Mutating a minibinder against a DUF6993 domain

The target, a DUF6993 domain-containing protein from Microbacteriaceae: MVANGTAEQEKPFFDQVNGKLFASNGSANGRDIIDNLVASGFVKADMQVTPDKTSIGGNADSILFSVKIGDSCLLGQHGGAGYESSVQKALANGTCLIGKTRPIDW

The starting binder, 67 residues long: VRRIEFSRKWRALGPDGGAYIFKSIEFDGDTLTLYLVNEEDGSEEEITIPESDWENLMAQFFAFYPQ

Predicted starting complex, target first:
């Protein structure tokens, strides 16, 4: 982990941490993803994650998750198509994910 | 108001991690309004974002799952 790093500088570590989780647990849910990132040193208060279930109760095709670092966001996605990530500017409202997110209340 | 209707359906991850079809996008000054249909139950969703968030939208809805 790069101390005081930008989102771009942290992305390789972010990808390594997530890749290890998903290799060992291809069915990781949002809680698993967040807990793994916290254990790796990312700041929980700066995270967002989408629900495990769609609005009608089916399993989500993918889970999106994010860590805000400065004015930028590390975005990650994991699901049936595998793992992908991106670095994007934070949204105008100061958060990372556009859609519905679940509370990270644990 | 400019409105783009898609001539083909674009399947993407929606705001809840589910599959959605992009119906249309409206541009109104500095804002975008997205009209989506939830593929599982046919319900319609509407999301309004500032135009400046367009690239993040692409990363979250399009770039991860090419149609």
């Amino acid at each position: 982990m790069v101390a005081n790093g930008t989102a771009e500088q942290e992305k390789p570590f972010f990808d390594q941490v997530n890749g290890k989780l998903f290799a060992s647990n291809g069915s990781a849910n949002g809680r698993d993803i967040i807990d793994n990132l916290v254990a790796s040193g990312f700041v929980k208060a700066d995270m967002q994650v989408t629900p495990d279930k769609t609005s009608i109760g089916g399993n989500a095709d993918s889970i999106l998750f994010s860590v805000k670092i400065g004015d930028s966001c590390l975005l990650g996605q994991h699901g049936g198509a595998g793992y992908e990530s991106s670095v994007q500017k934070a949204l105008a409202n100061g958060t990372c994910l556009i859609g519905k997110t679940r509370p990270i209340d644990w | 108001v400019r409105r783009i209707e898609f001539s083909r359906k674009w399947r993407a991850l929606g705001p809840d991690g589910g599959a959605y079809i992009f119906k249309s996008i409206e541009f109104d000054g500095d804002t975008l309004t997205l009209y989506l249909v939830n593929e599982e139950d046919g319900s319609e969703e509407e999301i309004t974002i500032p135009e400046s968030d367009w690239e993040n939208l692409m990363a979250q809805f399009f770039a991860f799952y090419p149609q």

The site on the target combined strand residues, including Ser62, Leu64, Gln77 and Gln88, with loops carrying Thr54 to Ile56, Asp61, and Leu91 to Lys100. The starting binder set its second and third strands, and the loop between them, near the target's Ser55 and Asp61, and laid its helix against the target's Leu91 and Ile98.

Every structure and binding effect described here was computed, not measured. A script chose the mutations, and each candidate was built on the best design so far, the incumbent, and compared with it.

Once A19M, D53V and F61V were in the sequence, predicted affinity was lower, and the starting design stayed. The binder's Asp53 had touched the target's Leu91 and hydrogen-bonded to the backbone of Ala92, which a valine side chain cannot do. But the candidate had no reliable pose, and the other two mutations may have contributed.

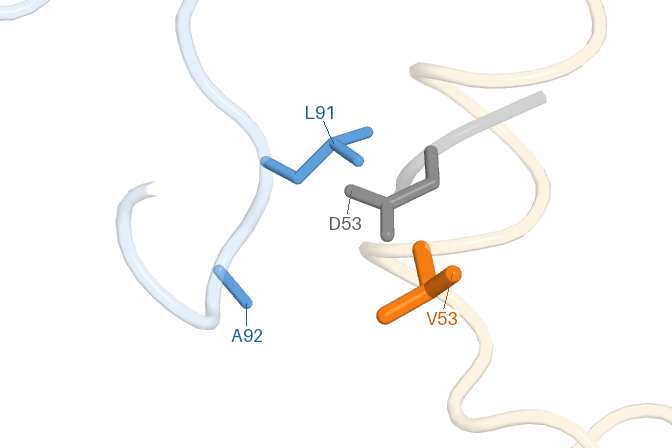
D53V beside the target's Leu91 and Ala92, with the old side chain gray, the new one orange and target residues blue. The close-ups each come from a single predicted structure, whose polar contacts are dashed; the text follows the consensus of the predictions, so the two can differ.

With G17Q, I49V, Q60T and F64Y in place, predicted binding rose, and all four were carried forward. The binder's Gln17 kept glycine's backbone hydrogen bond to the target's Asp61 and added packing against Thr50 and Ser62. Its Tyr64 hydrogen-bonded to the target's backbone at Asp61, Gly80 and Ala81, while Val49 only grazed Ile98. Thr60 gave up glutamine's bonds to the backbone of the target's Cys96 and Ile98, though its own backbone bonded to Gln77. The gain belonged to the group.

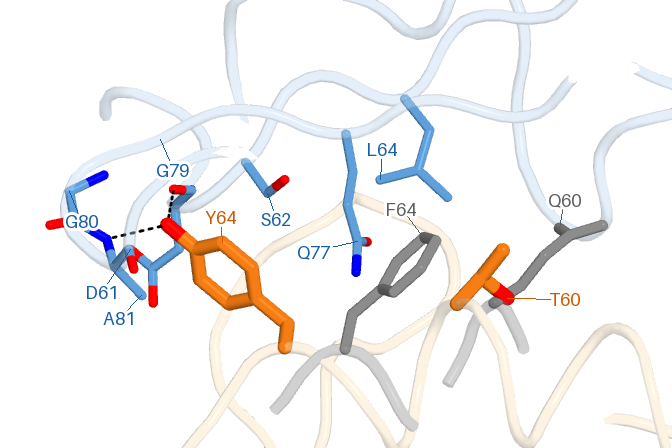
F64Y and Q60T with the target's Asp61, Ser62, Leu64, Gln77 and Gly79 to Ala81.

L13M, A19Q, E40Q and D53N yielded a binder predicted to grip the target far less firmly than the incumbent. The binder's Leu13 had rested on the target's Ser62, Glu40 on Ile56, and Asp53 on Leu91. With no credible pose, the damage could not be traced to any one change.

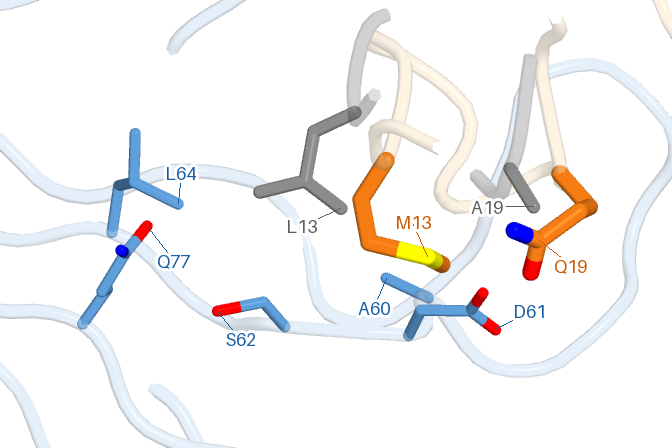
L13M and A19Q, laid onto the earlier design's pose, near the target's Asp61, Ser62 and Leu64.

The modelled effect of N56I and F61V on binding was strongly detrimental, and the pose became uncertain. The binder's Asn56 had hydrogen-bonded to the backbone of the target's Cys96, and Phe61 had leaned on Ile98. Isoleucine lacks the amide and valine the reach, so either could have mattered.

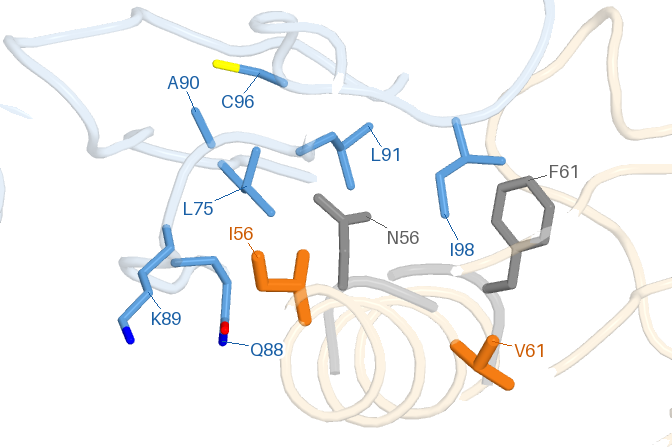
N56I and F61V among the target's Gln88, Leu91, Cys96 and Ile98.

For this binder, Q17F alone was predicted to hinder binding badly. Glutamine had fitted against the target's Thr50 and Ser62, next to the backbone bond with Asp61. No trustworthy pose emerged, but a rigid, greasy ring was probably a poor match for a polar spot that had accepted glycine and glutamine.

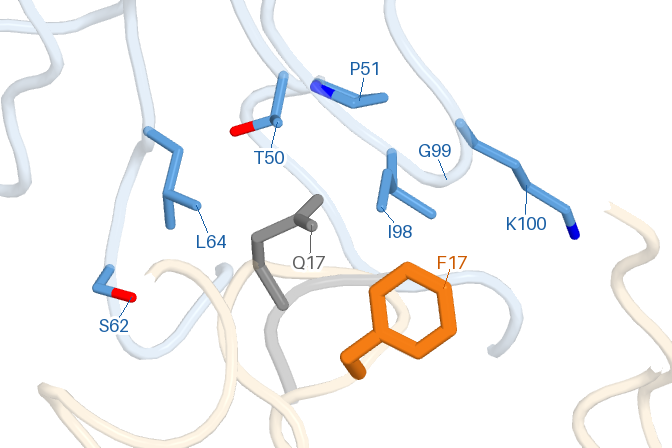
Q17F near the target's Thr50, Ser62 and Leu64.

Of the two, the incumbent and a candidate with R11N, A19E, E40K and Y64F, the better predicted binder was the incumbent, by far. Y64F removed a hydroxyl from beside the target's backbone, while R11N and A19E made the binder more negative near the target's Asp61. Both explanations were plausible, but there was no dependable pose to check.

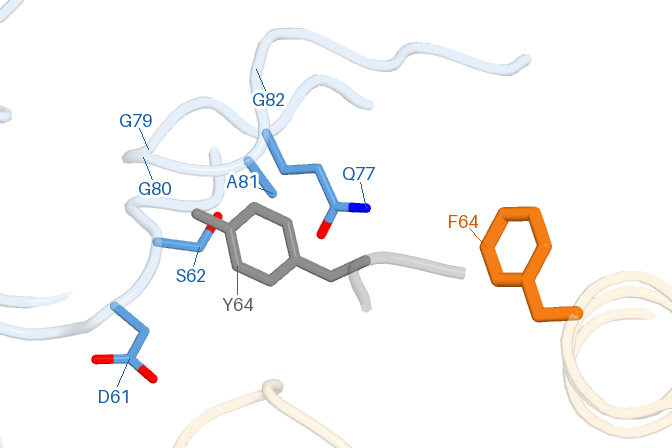
Y64F, laid onto the earlier design's pose, near the target's Asp61, Gln77, Gly80 and Ala81.

Once A19L was in, computed affinity was lower and the pose was in doubt. The binder's Ala19 had only brushed the target's Asp61. Since this mutation came alone, it suggested that bulk was unwelcome there, which also fitted the losing candidates that carried methionine, glutamine or glutamate.

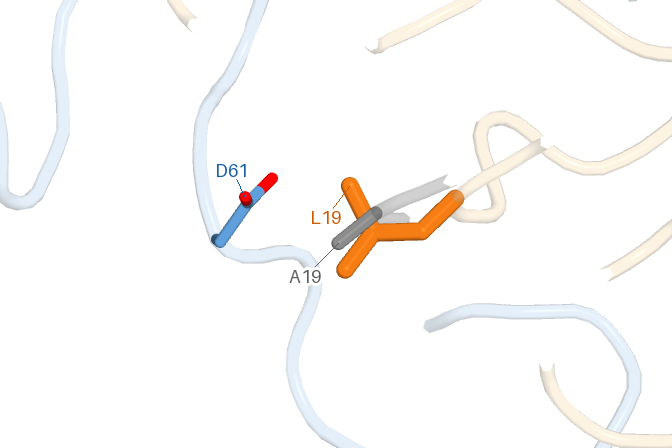
A19L beside the target's Asp61.

With E55G in place, predicted binding stayed about level, and the incumbent was kept. Position 55 of the binder's helix hardly reached the target's Gln88 with either residue, so the interface had little to lose.

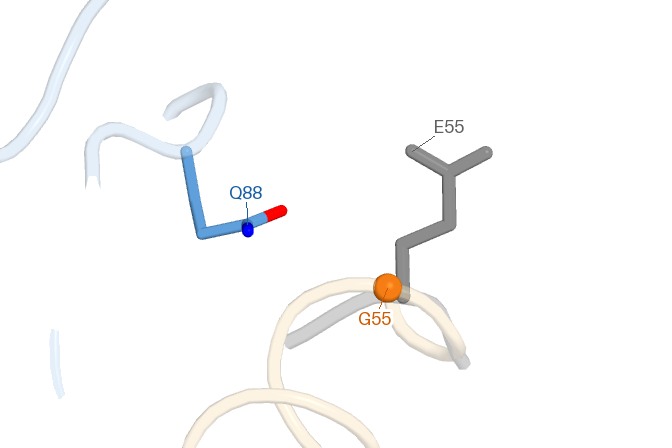
E55G beside the target's Gln88.

N38R, E55G and T60Q yielded a binder expected to grip more firmly, and it became the incumbent. The restored Gln60 lay against the target's Leu64, Leu75, Leu97 and Ile98 and again hydrogen-bonded to the backbone of Cys96 and Ile98. Glutamine can cross a hydrophobic patch and still offer an amide at its tip. That seemed the likeliest source of the gain, though the binder's Arg38 also came within reach of the target's Ser55 and Ile56.

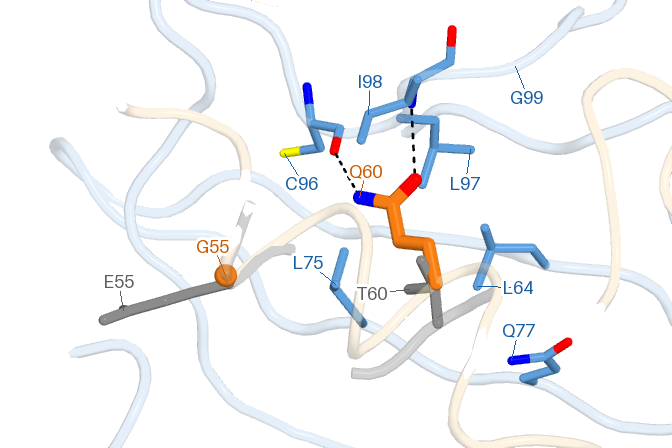
T60Q and E55G with the target's Leu64, Leu75 and Cys96 to Ile98.

The predicted effect of L13E on binding was detrimental. Leucine had sat loosely by the target's Asp61, Ser62 and Gln77. Glutamate gained a hydrogen bond to Ser62, but the binder's Gln17 lost its own, and the new negative charge lay close to the target's Asp61. Repulsion probably outweighed the new bond.

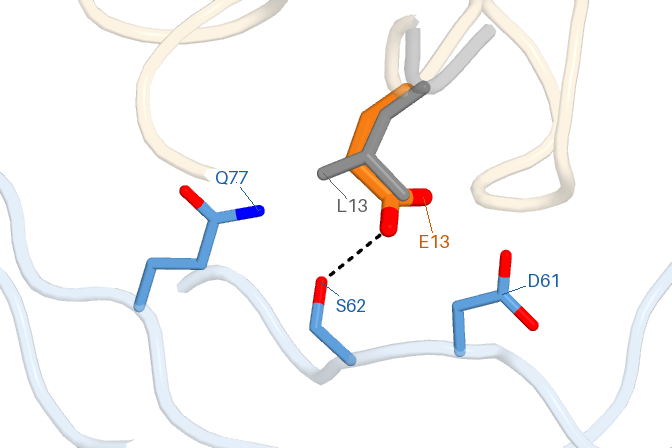
L13E near the target's Asp61, Ser62 and Gln77.

For this binder, Q17M, G18L, R38H and Q60H together were predicted to hinder binding severely, leaving no convincing pose. They replaced both the glutamine bonded to the target's Ser62 and the one bonded to its Cys96 and Ile98, and added bulk near Thr54. No single culprit could be identified.

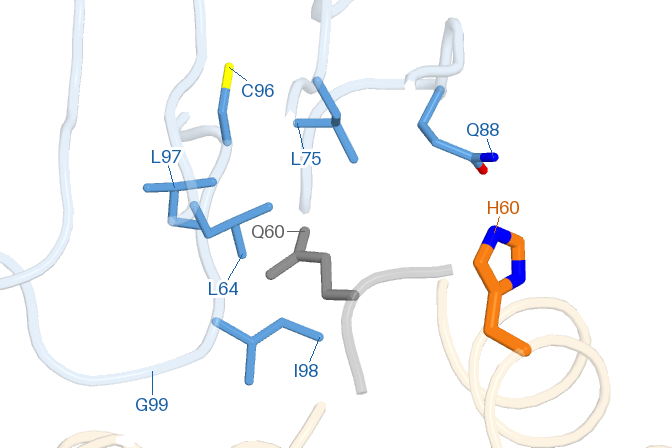
Q60H, laid onto the earlier design's pose, among the target's Leu64, Leu75 and Cys96 to Ile98.

Between the incumbent and an S52E candidate, the better predicted binder was the candidate, which took over. Serine on the binder's helix had scarcely reached the target's Ala92, whereas glutamate packed against it, and the binder's Val49 settled onto Ile98. No salt bridge appeared, so the extra length may have mattered more than the charge.

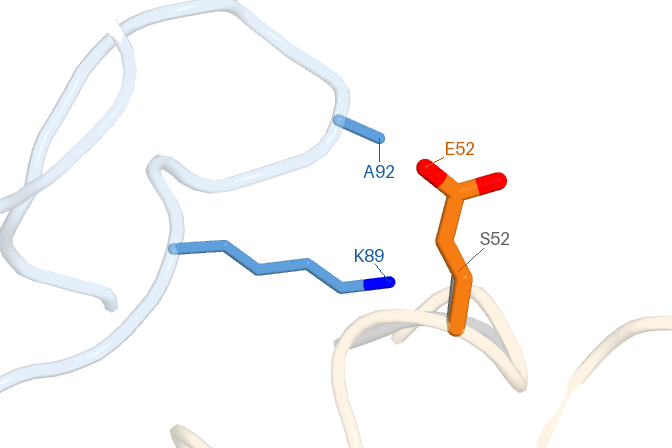
S52E near the target's Lys89 and Ala92.

Once Y20H and F61H were in, predicted affinity was higher, and both were kept. The binder's position 20 had no lasting target contact before or after, and His61 touched the target's Ile98 more lightly than phenylalanine had. The binder's Gln17 gained a hydrogen bond to Gln77, but the mutated residues' own contacts did not explain the improvement.

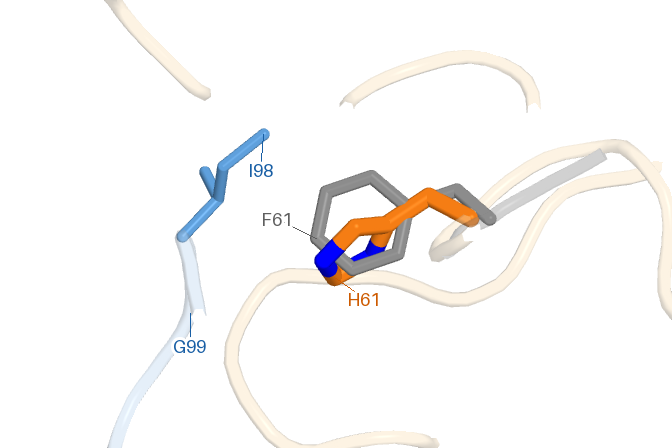
F61H beside the target's Ile98 and Gly99.

With A19N, E40D, I47A and G55Q in place, modelled binding fell sharply. The binder's Asn19 made new hydrogen bonds to the target's Asn59 and Asp61, and Asp40 still touched Ile56. However, the binder's Gln17 lost hold of Leu64 and Gln77, and Tyr64 lost its bond to Asp61. New bonds may have come at the expense of existing ones, and I47A may also have loosened the binder's fold.

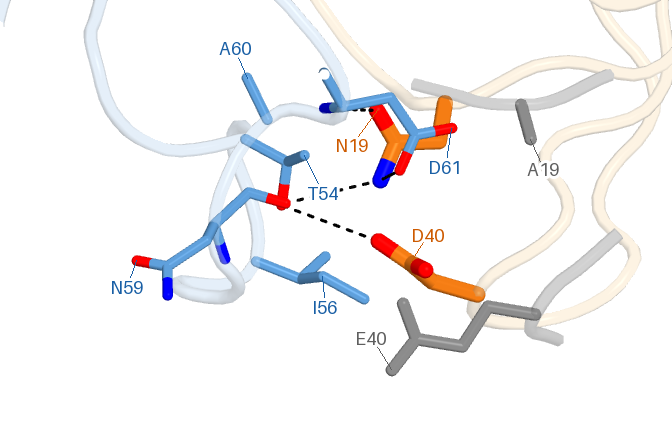
A19N and E40D with the target's Ile56, Asn59, Ala60 and Asp61.

G18S and A63F yielded a binder predicted to grip much less firmly. The binder's Ser18 pressed against the target's Thr54, while Phe63 found no steady partner. The binder's Gln17 and Gln60 both lost bonds to the target's Gln77, and Tyr64 lost its bond to Asp61. Even a small side chain at 18 may have shifted the strand, though it was not tested alone.

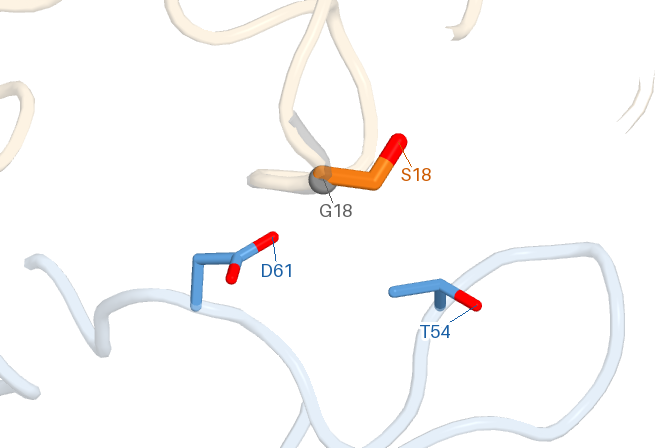
G18S near the target's Thr54 and Asp61.

The computed effect of L13M, E40Q, L57F and Y64E on binding was heavily detrimental. The first three changed little locally, with the binder's Phe57 resting on the target's Ile98 as leucine had. Glu64 abandoned tyrosine's contacts and merely skimmed the target's Glu84, and the binder's Arg11 lost its salt bridge to Asp61. An acid likely suited this acidic neighborhood poorly.

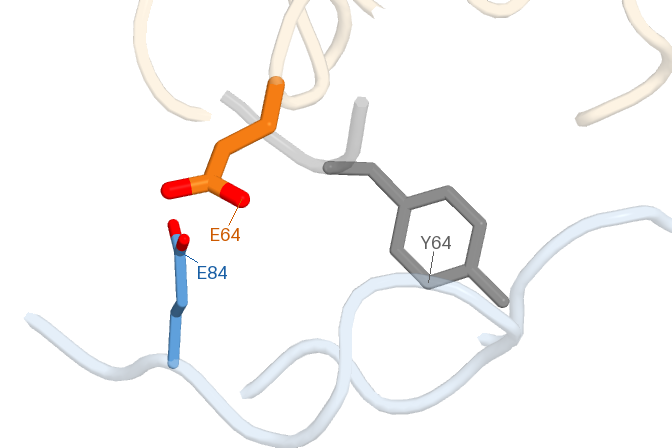
Y64E near the target's Glu84, with the old binder laid onto the new pose.

For this binder, Q17T, R38E, E40T and L57F were predicted to hinder binding greatly, and no firm pose remained. Threonine was probably too short to keep Gln17's bonds to the target's Ser62 and Gln77. R38E also reversed the charge of a residue that by then bonded to the target's Ser55 and packed against Ile56. The blame could not be divided.

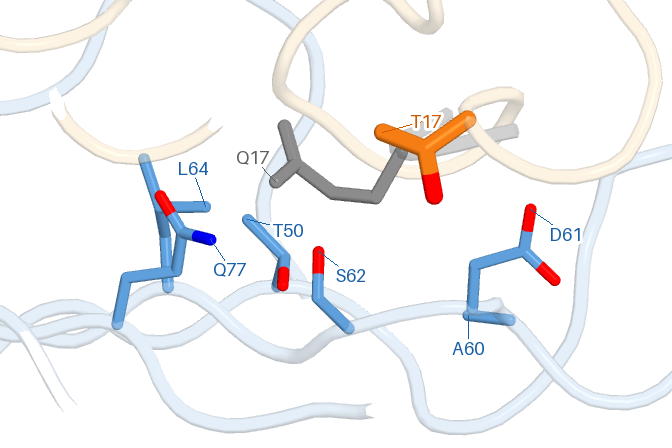
Q17T near the target's Thr50, Asp61, Ser62, Leu64 and Gln77.

Of the incumbent and a Y64Q candidate, the better predicted binder was the candidate, which replaced it. Tyrosine had spread across the target's Asp61, Ser62, Gln77 and the loop around Gly80. Glutamine touched only Gln77, hydrogen-bonding to it. The binder's Leu13 regained contact with Ser62, although the Arg11 salt bridge went and Gln17 lost contacts. A well-placed neutral amide was apparently worth more than the ring's broad coverage.

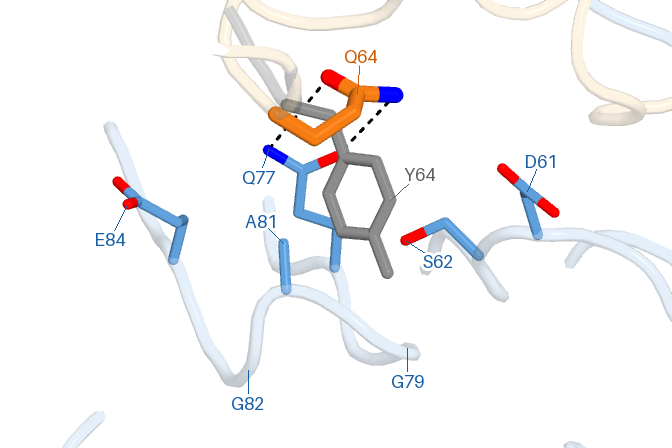
Y64Q with the target's Asp61, Ser62, Gln77, Gly79 and Ala81.

Once G18N and Q64W were in, predicted affinity was lower, and the incumbent stood. The binder's Trp64 covered much of the target from Gln77 to Glu84 but lacked glutamine's hydrogen bond. Asn18 pressed on the target's Thr54, and the binder's Asp16 stopped packing against Ser55. Either mutation could have been responsible.

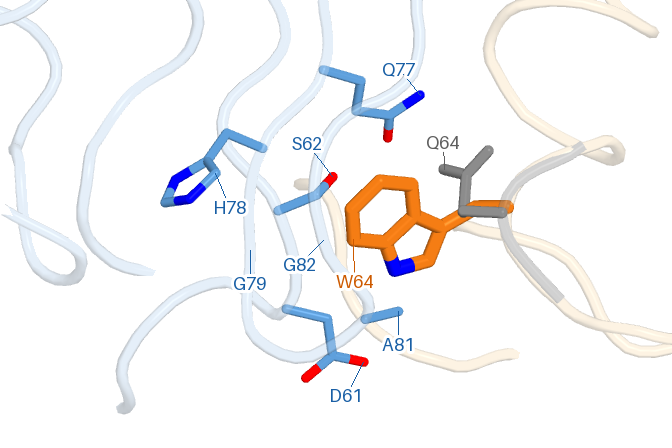
Q64W against the target's Ser62, Gln77 to Gly79, Ala81 and Gly82.

The best design overall was the Y64Q candidate, predicted to bind far better than the start and with a confidently modelled interface. It differed from the start by G17Q, Y20H, N38R, I49V, S52E, E55G, F61H and F64Q.

Its sequence: VRRIEFSRKWRALGPDQGAHIFKSIEFDGDTLTLYLVREEDGSEEEITVPEEDWGNLMAQHFAQYPQ

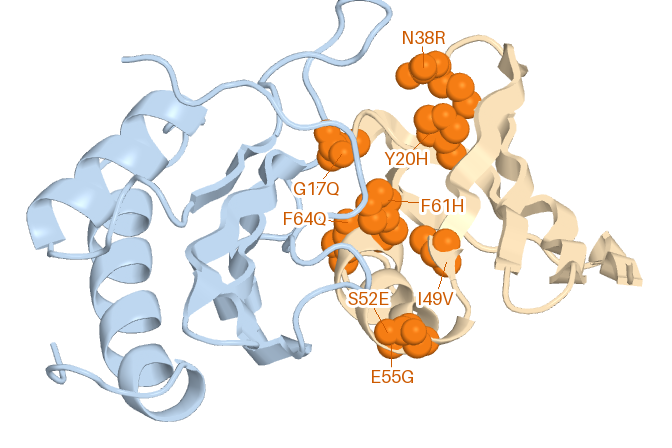
The final complex, with the target pale blue, the binder pale orange and side chains that differ from the start as orange spheres.

The predictions favored a binder that paired nonpolar packing with hydrogen bonds to the target's exposed backbone. On the binder's helix, that meant glutamine at 60 reaching across the target's Leu64 and Leu75 to Cys96 and Ile98, leucine at 57 against Ile98, and polar side chains at 52, 53 and 56 along the stretch from Gln88 to Ala92. Elsewhere, it meant glutamine at binder position 17 by the target's Thr50 and Asp61, and another at 64 for Gln77. The binder's Asp16, Arg38 and Glu40 held the target's loop from Thr54 to Ile56, and Pro15 bonded to the Lys100 backbone, though not all of these roles were tested individually.

The predictions disfavored an aromatic ring at binder position 17, bulk at 19, and an acid at 13 near the target's Asp61. Less certainly, because the evidence came from grouped mutations, they favored keeping glycine at 18 and avoiding an acid at 64.